# Mutating a nanobody against ribosome-binding factor A

The target was ribosome-binding factor A from Legionellales.

Target sequence: MSSSSKRVRRMADLIQREVSLILRQHVVDPRLQQLVITLVEMSPDLKSARILFTVPDAEMVDDVMQALTKASGFMRSQMAKTAELRYVPKLFFQYDAQLLQAERLSNLIDQVAPSAEQ

Starting nanobody, numbered sequentially along the chain: EVQLQASGGGFVQPGGSLRLSCAASGYDFSDAIMGWFRQAPGKEREFVSAIDLLLPDRTYYADSVKGRFTISRDNSKNTVYLQMNSLRAEDTATYYCAPASPYGRGFDPKDYKYWGQGTQVTVSS

Folding the sequences together gives this model.
């Protein structure tokens, strides 16, 4: 694993932990109490984070997305205070549906097979 | 509401090439997965290609277009391109671009709510 890949992974792990703590400890919106963060993907420049989440019922997804959009600025402000980050990434939220999870696993299994892209 | 404009279609002979453009305005797409879809008369809309704007080395192609089509982006113009080479009659369709929904399940057209006007590609002798 390259040095830059290690840094991106460490930042992704940090963002996952900090967002999870903020949602549990500082956000009171009941729509956000059942979500689970499954993955954080960081842009290579560390300025943006895509945060994938699941909820118990797909019917909740629209309400949860609304609540996350509303809380995004607050979460970034809290991370600036508690995580001692020099730059807090912009947060983007995406529902981690079963098809997205299956696609992610398939791409990992096939990452050598499509060698035309390498 | 998001404004997406697909352009660059036309008439071309089999084996020819076209380059489609999708320009987005009024929205931050830095995390989006931008997709191309097509619909032939009497058929369902189908996935063609996509590019992840957060992780730009991540590109996707339908099996029917792999090796012939290339998706790319212009970082300075908020524009995604689809270079279509070695065109065949079966590629005749209206082509649409759309951002993947944050609520969606990959590249299923049924998960997309907003379709602009497409651009017609006709491949004929």
């Amino acid at each position: 694993m390259s040095s830059s890949s290690k840094r991106v992974r460490r930042m992704a792990d940090l963002i996952q932990r900090e967002v999870s703590l903020i949602l549990r400890q500082h956000v009171v919106d009941p729509r956000l109490q059942q979500l689970v963060i499954t993955l954080v993907e960081m842009s290579p420049d560390l300025k943006s984070a895509r945060i994938l989440f699941t909820v118990p019922d797909a019917e909740m997804v629209d309400d949860v997305m609304q609540a996350l959009t509303k809380a995004s600025g607050f979460m970034r402000s809290q991370m600036a205070k508690t995580a001692e980050l020099r730059y807090v990434p912009k947060l983007f939220f995406q529902y981690d549906a079963q098809l997205l999870q299956a696609e992610r696993l398939s791409n990992l299994i096939d990452q050598v097979a499509p060698s035309a892209e390498q | 509401e998001v404004q997406l404009q697909a352009s660059g279609g036309g008439f071309v002979q089999p084996g020819g090439s076209l380059r489609l453009s999708c320009a987005a305005s009024g929205y931050d797409f830095s995390d989006a997965i931008m997709g191309w879809f097509r619909q032939a008369p009497g058929k369902e809309r189908e996935f063609v290609s996509a590019i992840d704007l957060l992780l730009p080395d991540r590109t996707y192609y339908a099996d029917s277009v792999k090796g012939r089509f290339t998706i790319s982006r212009d970082n300075s113009k908020n524009t995604v391109y689809l270079q279509m080479n070695s065109l065949r009659a079966e590629d005749t369709a209206t082509y649409y671009c759309a951002p993947a929904s944050p609520y969606g399940r990959g590249f299923d057209p049924k998960d997309y709510k907003y379709w602009g006007q497409g651009t017609q590609v006709t491949v004929s002798s």

All structures and binding outcomes described here were computed predictions, not measurements.

## 1. F107R

The calculation was indifferent to F107R in CDR3. Neither phenylalanine nor arginine kept a stable contact with the target, which may explain why so different a side chain was tolerated, although the binder shifted. The starting nanobody remained the template, the best design so far and the basis of the next mutant.

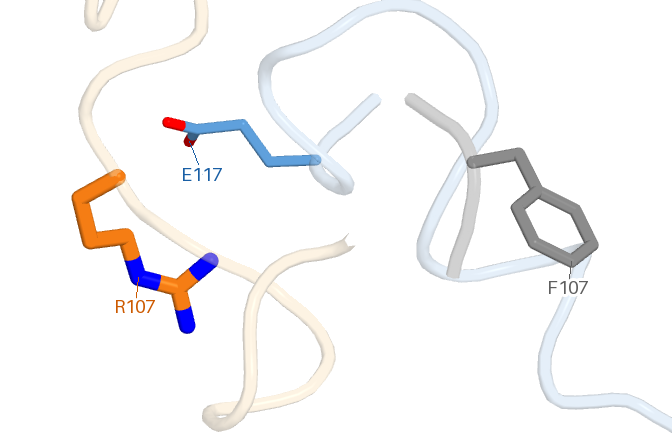
F107R with target E117; the old side chain is gray, the new one orange and target residues blue. These views use one predicted model apiece and draw its polar contacts as dashes; the text counts only contacts that most of the models share.

## 2. D52Y

D52Y in CDR2 was strongly disfavored by the calculation. The aspartate had formed a salt bridge with target R50, despite lying near the like-charged target E41. The mutant could not be placed reliably on the target, plausibly because tyrosine removed the charge and added bulk. The template was unchanged.

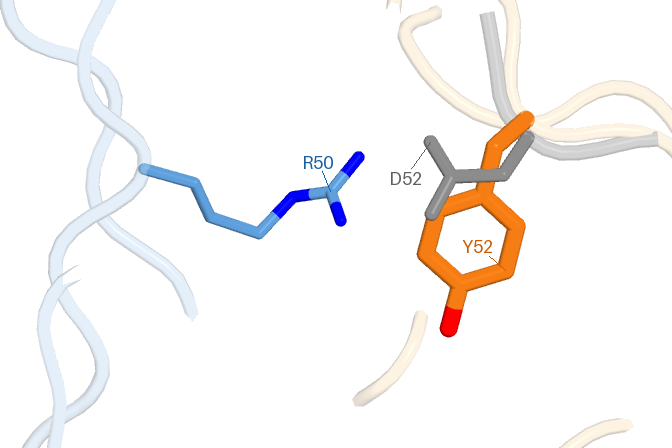
D52Y overlaid on the template's pose, beside target R50.

## 3. D52K and Y103L

Combining D52K in CDR2 with Y103L in CDR3 was also heavily disfavored, and the pair was dropped. In the template, binder Y103 lay against target V61, D62 and M65; the mutant had no dependable binding mode. A lysine facing target R50 would be expected to turn attraction into repulsion, but the mutations' effects could not be separated.

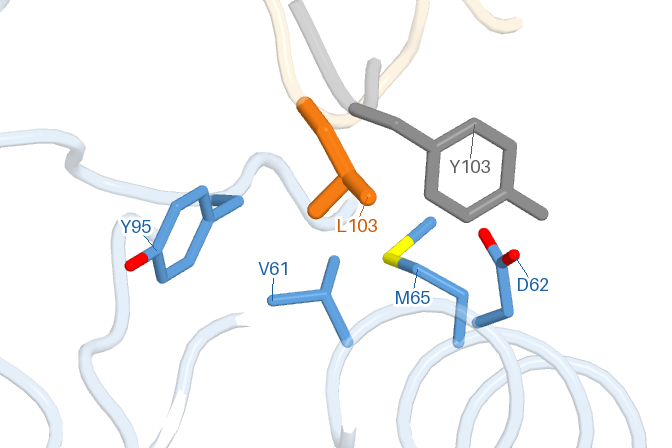
Y103L overlaid on the template's pose, with target V61, D62, M65 and Y95.

## 4. A32S and L55F

The calculation strongly disfavored A32S in CDR1 together with L55F in CDR2. Binder A32 had only grazed target R50, while binder L55 rested on target E41. No convincing complex emerged, so crowding by the phenyl ring was only one possible cause. Neither mutation was kept.

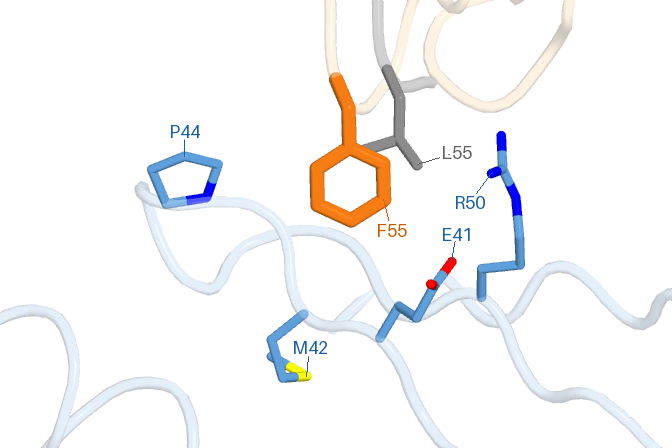
L55F with target E41, M42, P44 and R50.

## 5. D31A and A100L

D31A in CDR1 with A100L in CDR3 was favored, and this mutant became the template. Like the aspartate, binder A31 hydrogen-bonded to target R50 through its backbone and lay against target F92, so these contacts needed no carboxylate. Binder position 100 had no lasting contact before or after.

The gains appeared nearby: binder D28 met target F92, binder L54 reached target M42, and the backbone of binder P102 hydrogen-bonded to target Q94. The loops may have settled more closely, through either mutation or both.

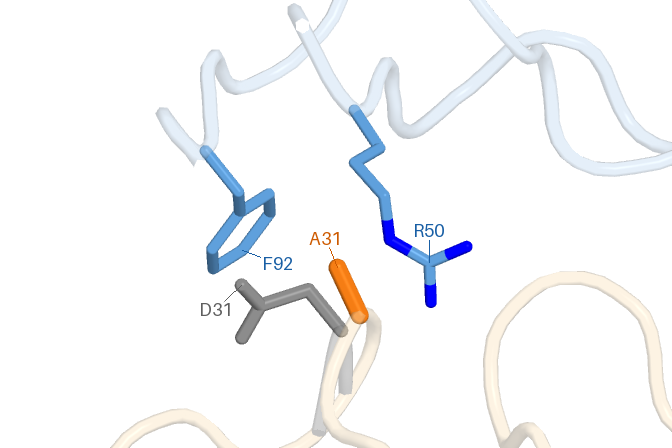
D31A with target R50 and F92.

## 6. P102I and R105K

The CDR3 pair P102I and R105K was neither favored nor disfavored, so the template stood. The proline had packed against target M65 and made backbone hydrogen bonds with target Q94 and Y95; isoleucine merely brushed that glutamine. The arginine had rested on target A97, whereas lysine skimmed target L100. The binder moved, and its Y103 left target M65. The contacts did not explain why these losses cost so little.

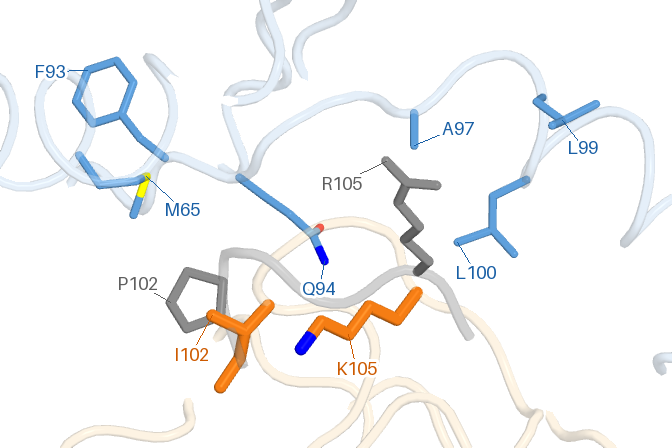
P102I and R105K with target M65, F93, Q94, A97, L99 and L100.

## 7. D52Y

Repeated on the updated template, D52Y was again strongly disfavored and discarded. The aspartate's salt bridge to target R50 was no longer possible, and no reliable placement was found. The contacts gained with mutant 5 apparently could not compensate.

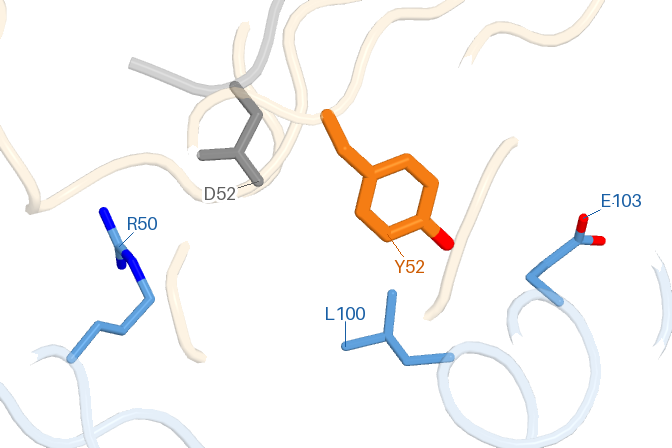
D52Y with target R50, L100 and E103.

## 8. L55V and Y103T

The calculation favored L55V in CDR2 combined with Y103T in CDR3, and both were carried forward. Valine preserved the contact with target E41, and neighboring binder P56 now met target P44. Threonine gave up the tyrosine's contact with target D62 but stayed on the hydrophobic target V61 and M65. Compact, β-branched side chains may have let the loops fit better, though neither mutation could be credited alone.

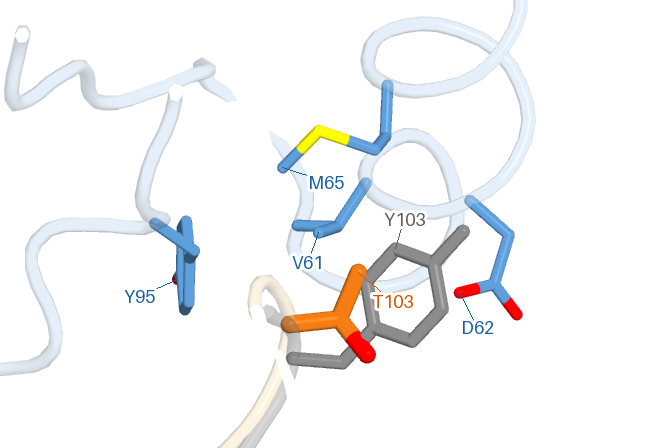
Y103T with target V61, D62, M65 and Y95.

## 9. D108G

D108G in CDR3 was favored and entered the template. Neither residue engaged the target steadily, but binder F107 gained packing against target L100 while binder R105 lost its contact with target A97. The effect was probably indirect: glycine removes a charge and permits more backbone conformations, which could have helped the adjacent ring reach the target's helix.

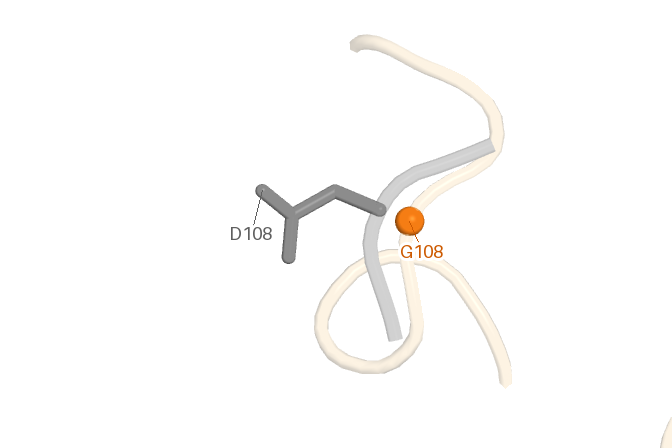
D108G, with no target residue near enough to be drawn.

## 10. S30G and A32S

The CDR1 mutations S30G and A32S were disfavored together and not retained. Binder S30 had lightly touched target S48 and F92, and glycine kept only the latter. Binder position 32 still grazed target R50. Such small differences did not account for the result; a looser loop or a poorly accommodated hydroxyl might have contributed.

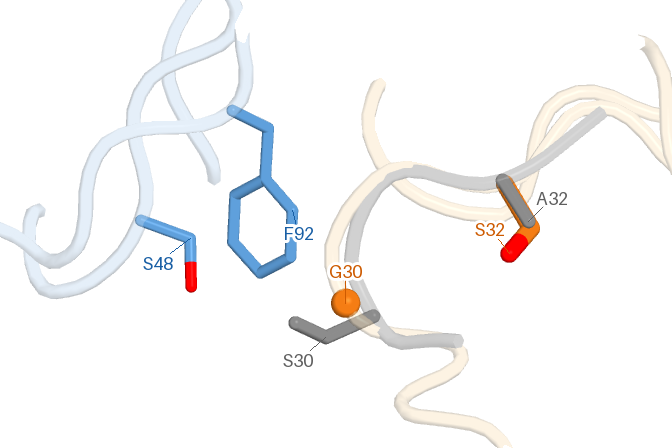
S30G and A32S with target S48 and F92.

## 11. S30G and D57Y

Pairing S30G with D57Y in CDR2 was strongly disfavored, leaving the template as it was. Glycine lost the serine's faint contacts, and tyrosine only brushed target P44, where the aspartate had had no steady partner.

CDR2 also rearranged. Binder V55 left target E41 for target V8 and a backbone hydrogen bond with target M42, while binder L54 and P56 lost target S48 and P44, respectively. Binder I33 gained packing on target R50, but the new contacts seemed a poor exchange for the old.

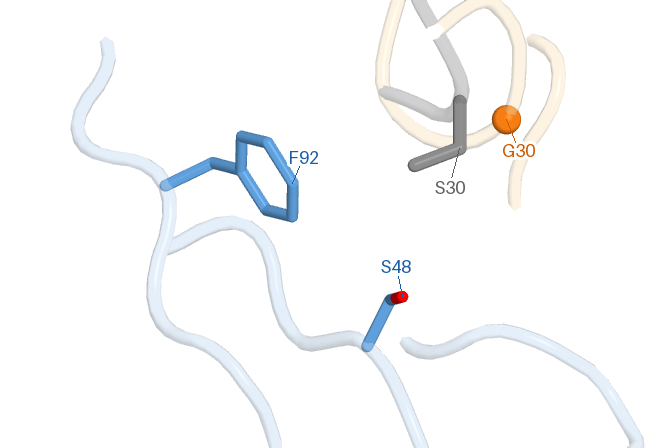
S30G with target S48 and F92.

## 12. G104I

G104I in CDR3 was disfavored by the calculation and set aside. Glycine had lain lightly against target Q94, Y95, A97 and L100, and isoleucine retained all but the last. The binder shifted, bringing its F47 and Y60 onto target I109 and L105, respectively. However, binder S101 and P102 lost their backbone hydrogen bonds to target Q94, and binder R105 left target Y95. A branched side chain probably prevented the loop's close approach.

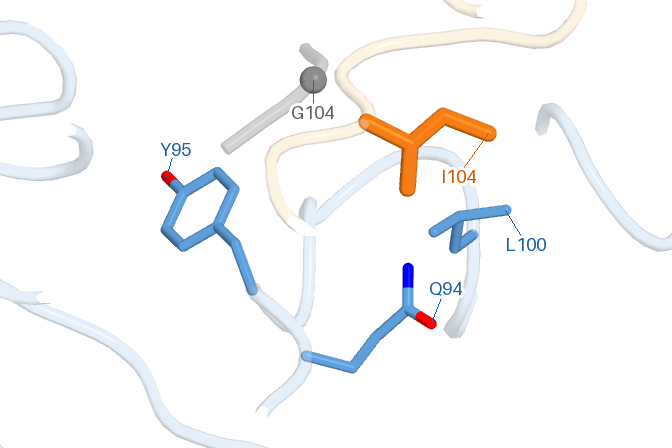
G104I with target Q94, Y95 and L100.

## 13. Y112F

Y112F in CDR3 was favored, giving a new template. Neither ring made a persistent target contact, yet binder Y60 gained packing against target E103 and binder R105 returned to target A97. Removing the hydroxyl may have adjusted how CDR3 sat on the nanobody, but the contacts offered no direct explanation.

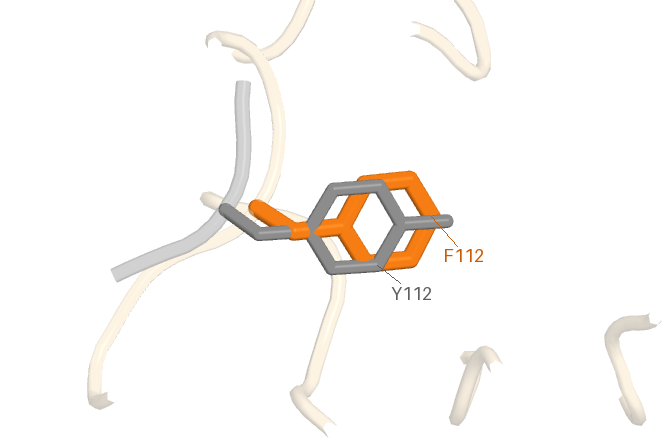
Y112F, with no target residue within drawing distance.

## 14. T103I

T103I in CDR3 made little difference to the calculation, and threonine stayed. Both side chains packed against target V61 and M65. Their shared β-branched shape appeared sufficient for this patch, with no evident need for the hydroxyl or reward for extra hydrophobicity.

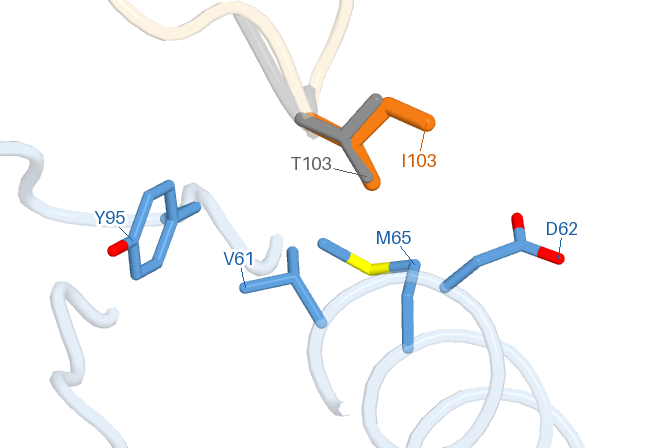
T103I with target V61, D62, M65 and Y95.

## 15. D57Y and G104F

The mutant carrying D57Y in CDR2 and G104F in CDR3 was heavily disfavored and was dropped. In this template, the backbone of binder D57 hydrogen-bonded to target Q111; tyrosine held no stable contact. Phenylalanine packed against target L100, but the binder moved: its D28 left target F92, its A31 lost the hydrogen bond to target R50, and its L54 left target M42. A local gain seemingly came at the expense of the wider fit, and either mutation could have contributed.

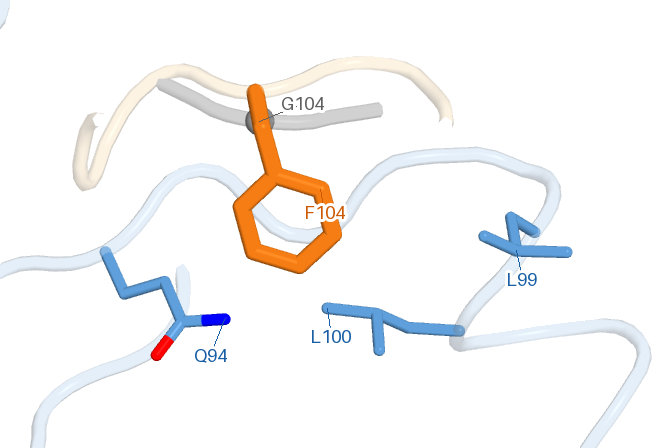
G104F with target Q94, L99 and L100.

## 16. R58Y and G104S

The calculation disfavored R58Y in CDR2 with G104S in CDR3, and neither was adopted. Binder R58 had formed a salt bridge with target E41 while close to the positive target R50 and R104. Tyrosine instead packed against target R104, which also paired with binder D52. Serine, like glycine, made only glancing contacts.

Binder I33 and F107 gained packing, but binder V55, P56 and L100 lost their respective contacts with target E41, P44 and L100. Relief of charge repulsion apparently did not offset the combined losses.

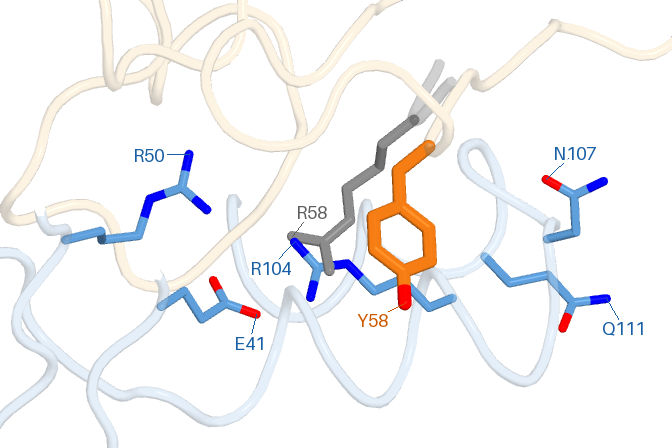
R58Y with target E41, R50, R104, N107 and Q111.

## 17. D52N

D52N in CDR2 was strongly disfavored, so the aspartate remained. Asparagine, similar in size but neutral, hydrogen-bonded to target E41 and R50 in place of the salt bridge. Binder L54 and P56 lost target S48 and P44, respectively, although binder R105 gained target A58 and binder F107 gained target L99. Together with the tyrosine and lysine mutants, this suggested that the negative charge itself mattered.

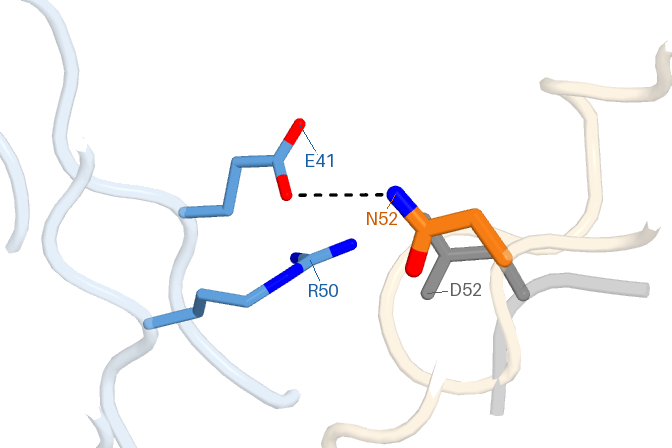
D52N with target E41 and R50.

## 18. R105I

The calculation showed no clear preference for R105I in CDR3, and the template was retained. Isoleucine lost the arginine's hydrogen bond to the backbone of target A58 but still lay against target Y95 and A97. Neither that bond nor the positive charge appeared essential.

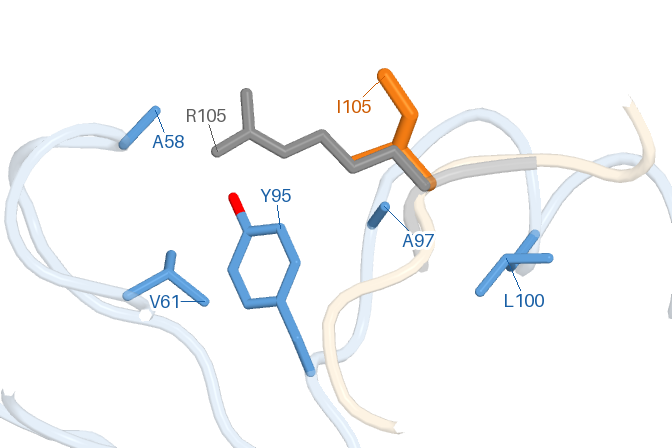
R105I with target A58, V61, Y95, A97 and L100.

## What the target wants from a binder

The best design overall was mutant 13, carrying D31A, L55V, A100L, Y103T, D108G and Y112F. It was strongly favored over the starting nanobody, and its interface was predicted with confidence.

Final sequence: EVQLQASGGGFVQPGGSLRLSCAASGYDFSAAIMGWFRQAPGKEREFVSAIDLLVPDRTYYADSVKGRFTISRDNSKNTVYLQMNSLRAEDTATYYCAPLSPTGRGFGPKDFKYWGQGTQVTVSS

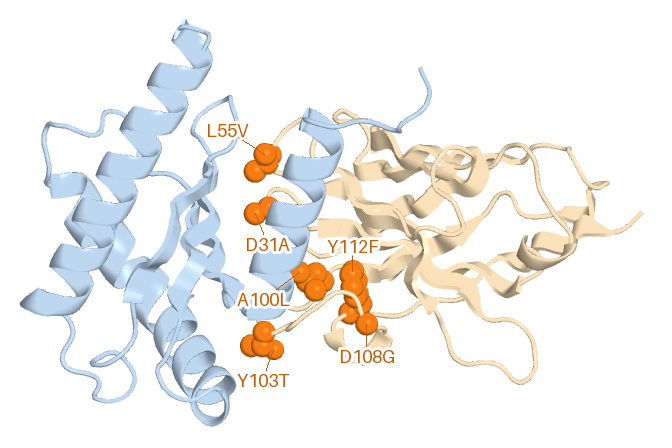
The final complex, with the target pale blue, the binder pale orange and side chains that differ from the start as orange spheres.

Most clearly, the predictions favored aspartate at binder position 52, opposite target R50. Around it, they favored a CDR2 with nonpolar L54, V55 and P56 along target E41 to P44 and, on less direct evidence, binder R58 paired with target E41. In CDR1, binder D28 paired with target K90, while alanine sufficed at position 31 against target F92.

In CDR3, the predictions favored glycine at 104, with the backbone of binder S101 and P102 bonded to the target's Q94–Y95 strand. Threonine or isoleucine at binder position 103 suited target V61 and M65, and binder position 105 accepted arginine or isoleucine. Binder G108 and F112 were favored without steady contacts of their own. Binder F107 and framework Y60 and K66 extended the interface along the target helix from L100 to D110.

The predictions argued against neutralizing binder D52 or adding bulk at binder position 104. Mutants containing S30G, A32S or D57Y were also consistently disfavored, although none of these mutations was tested alone.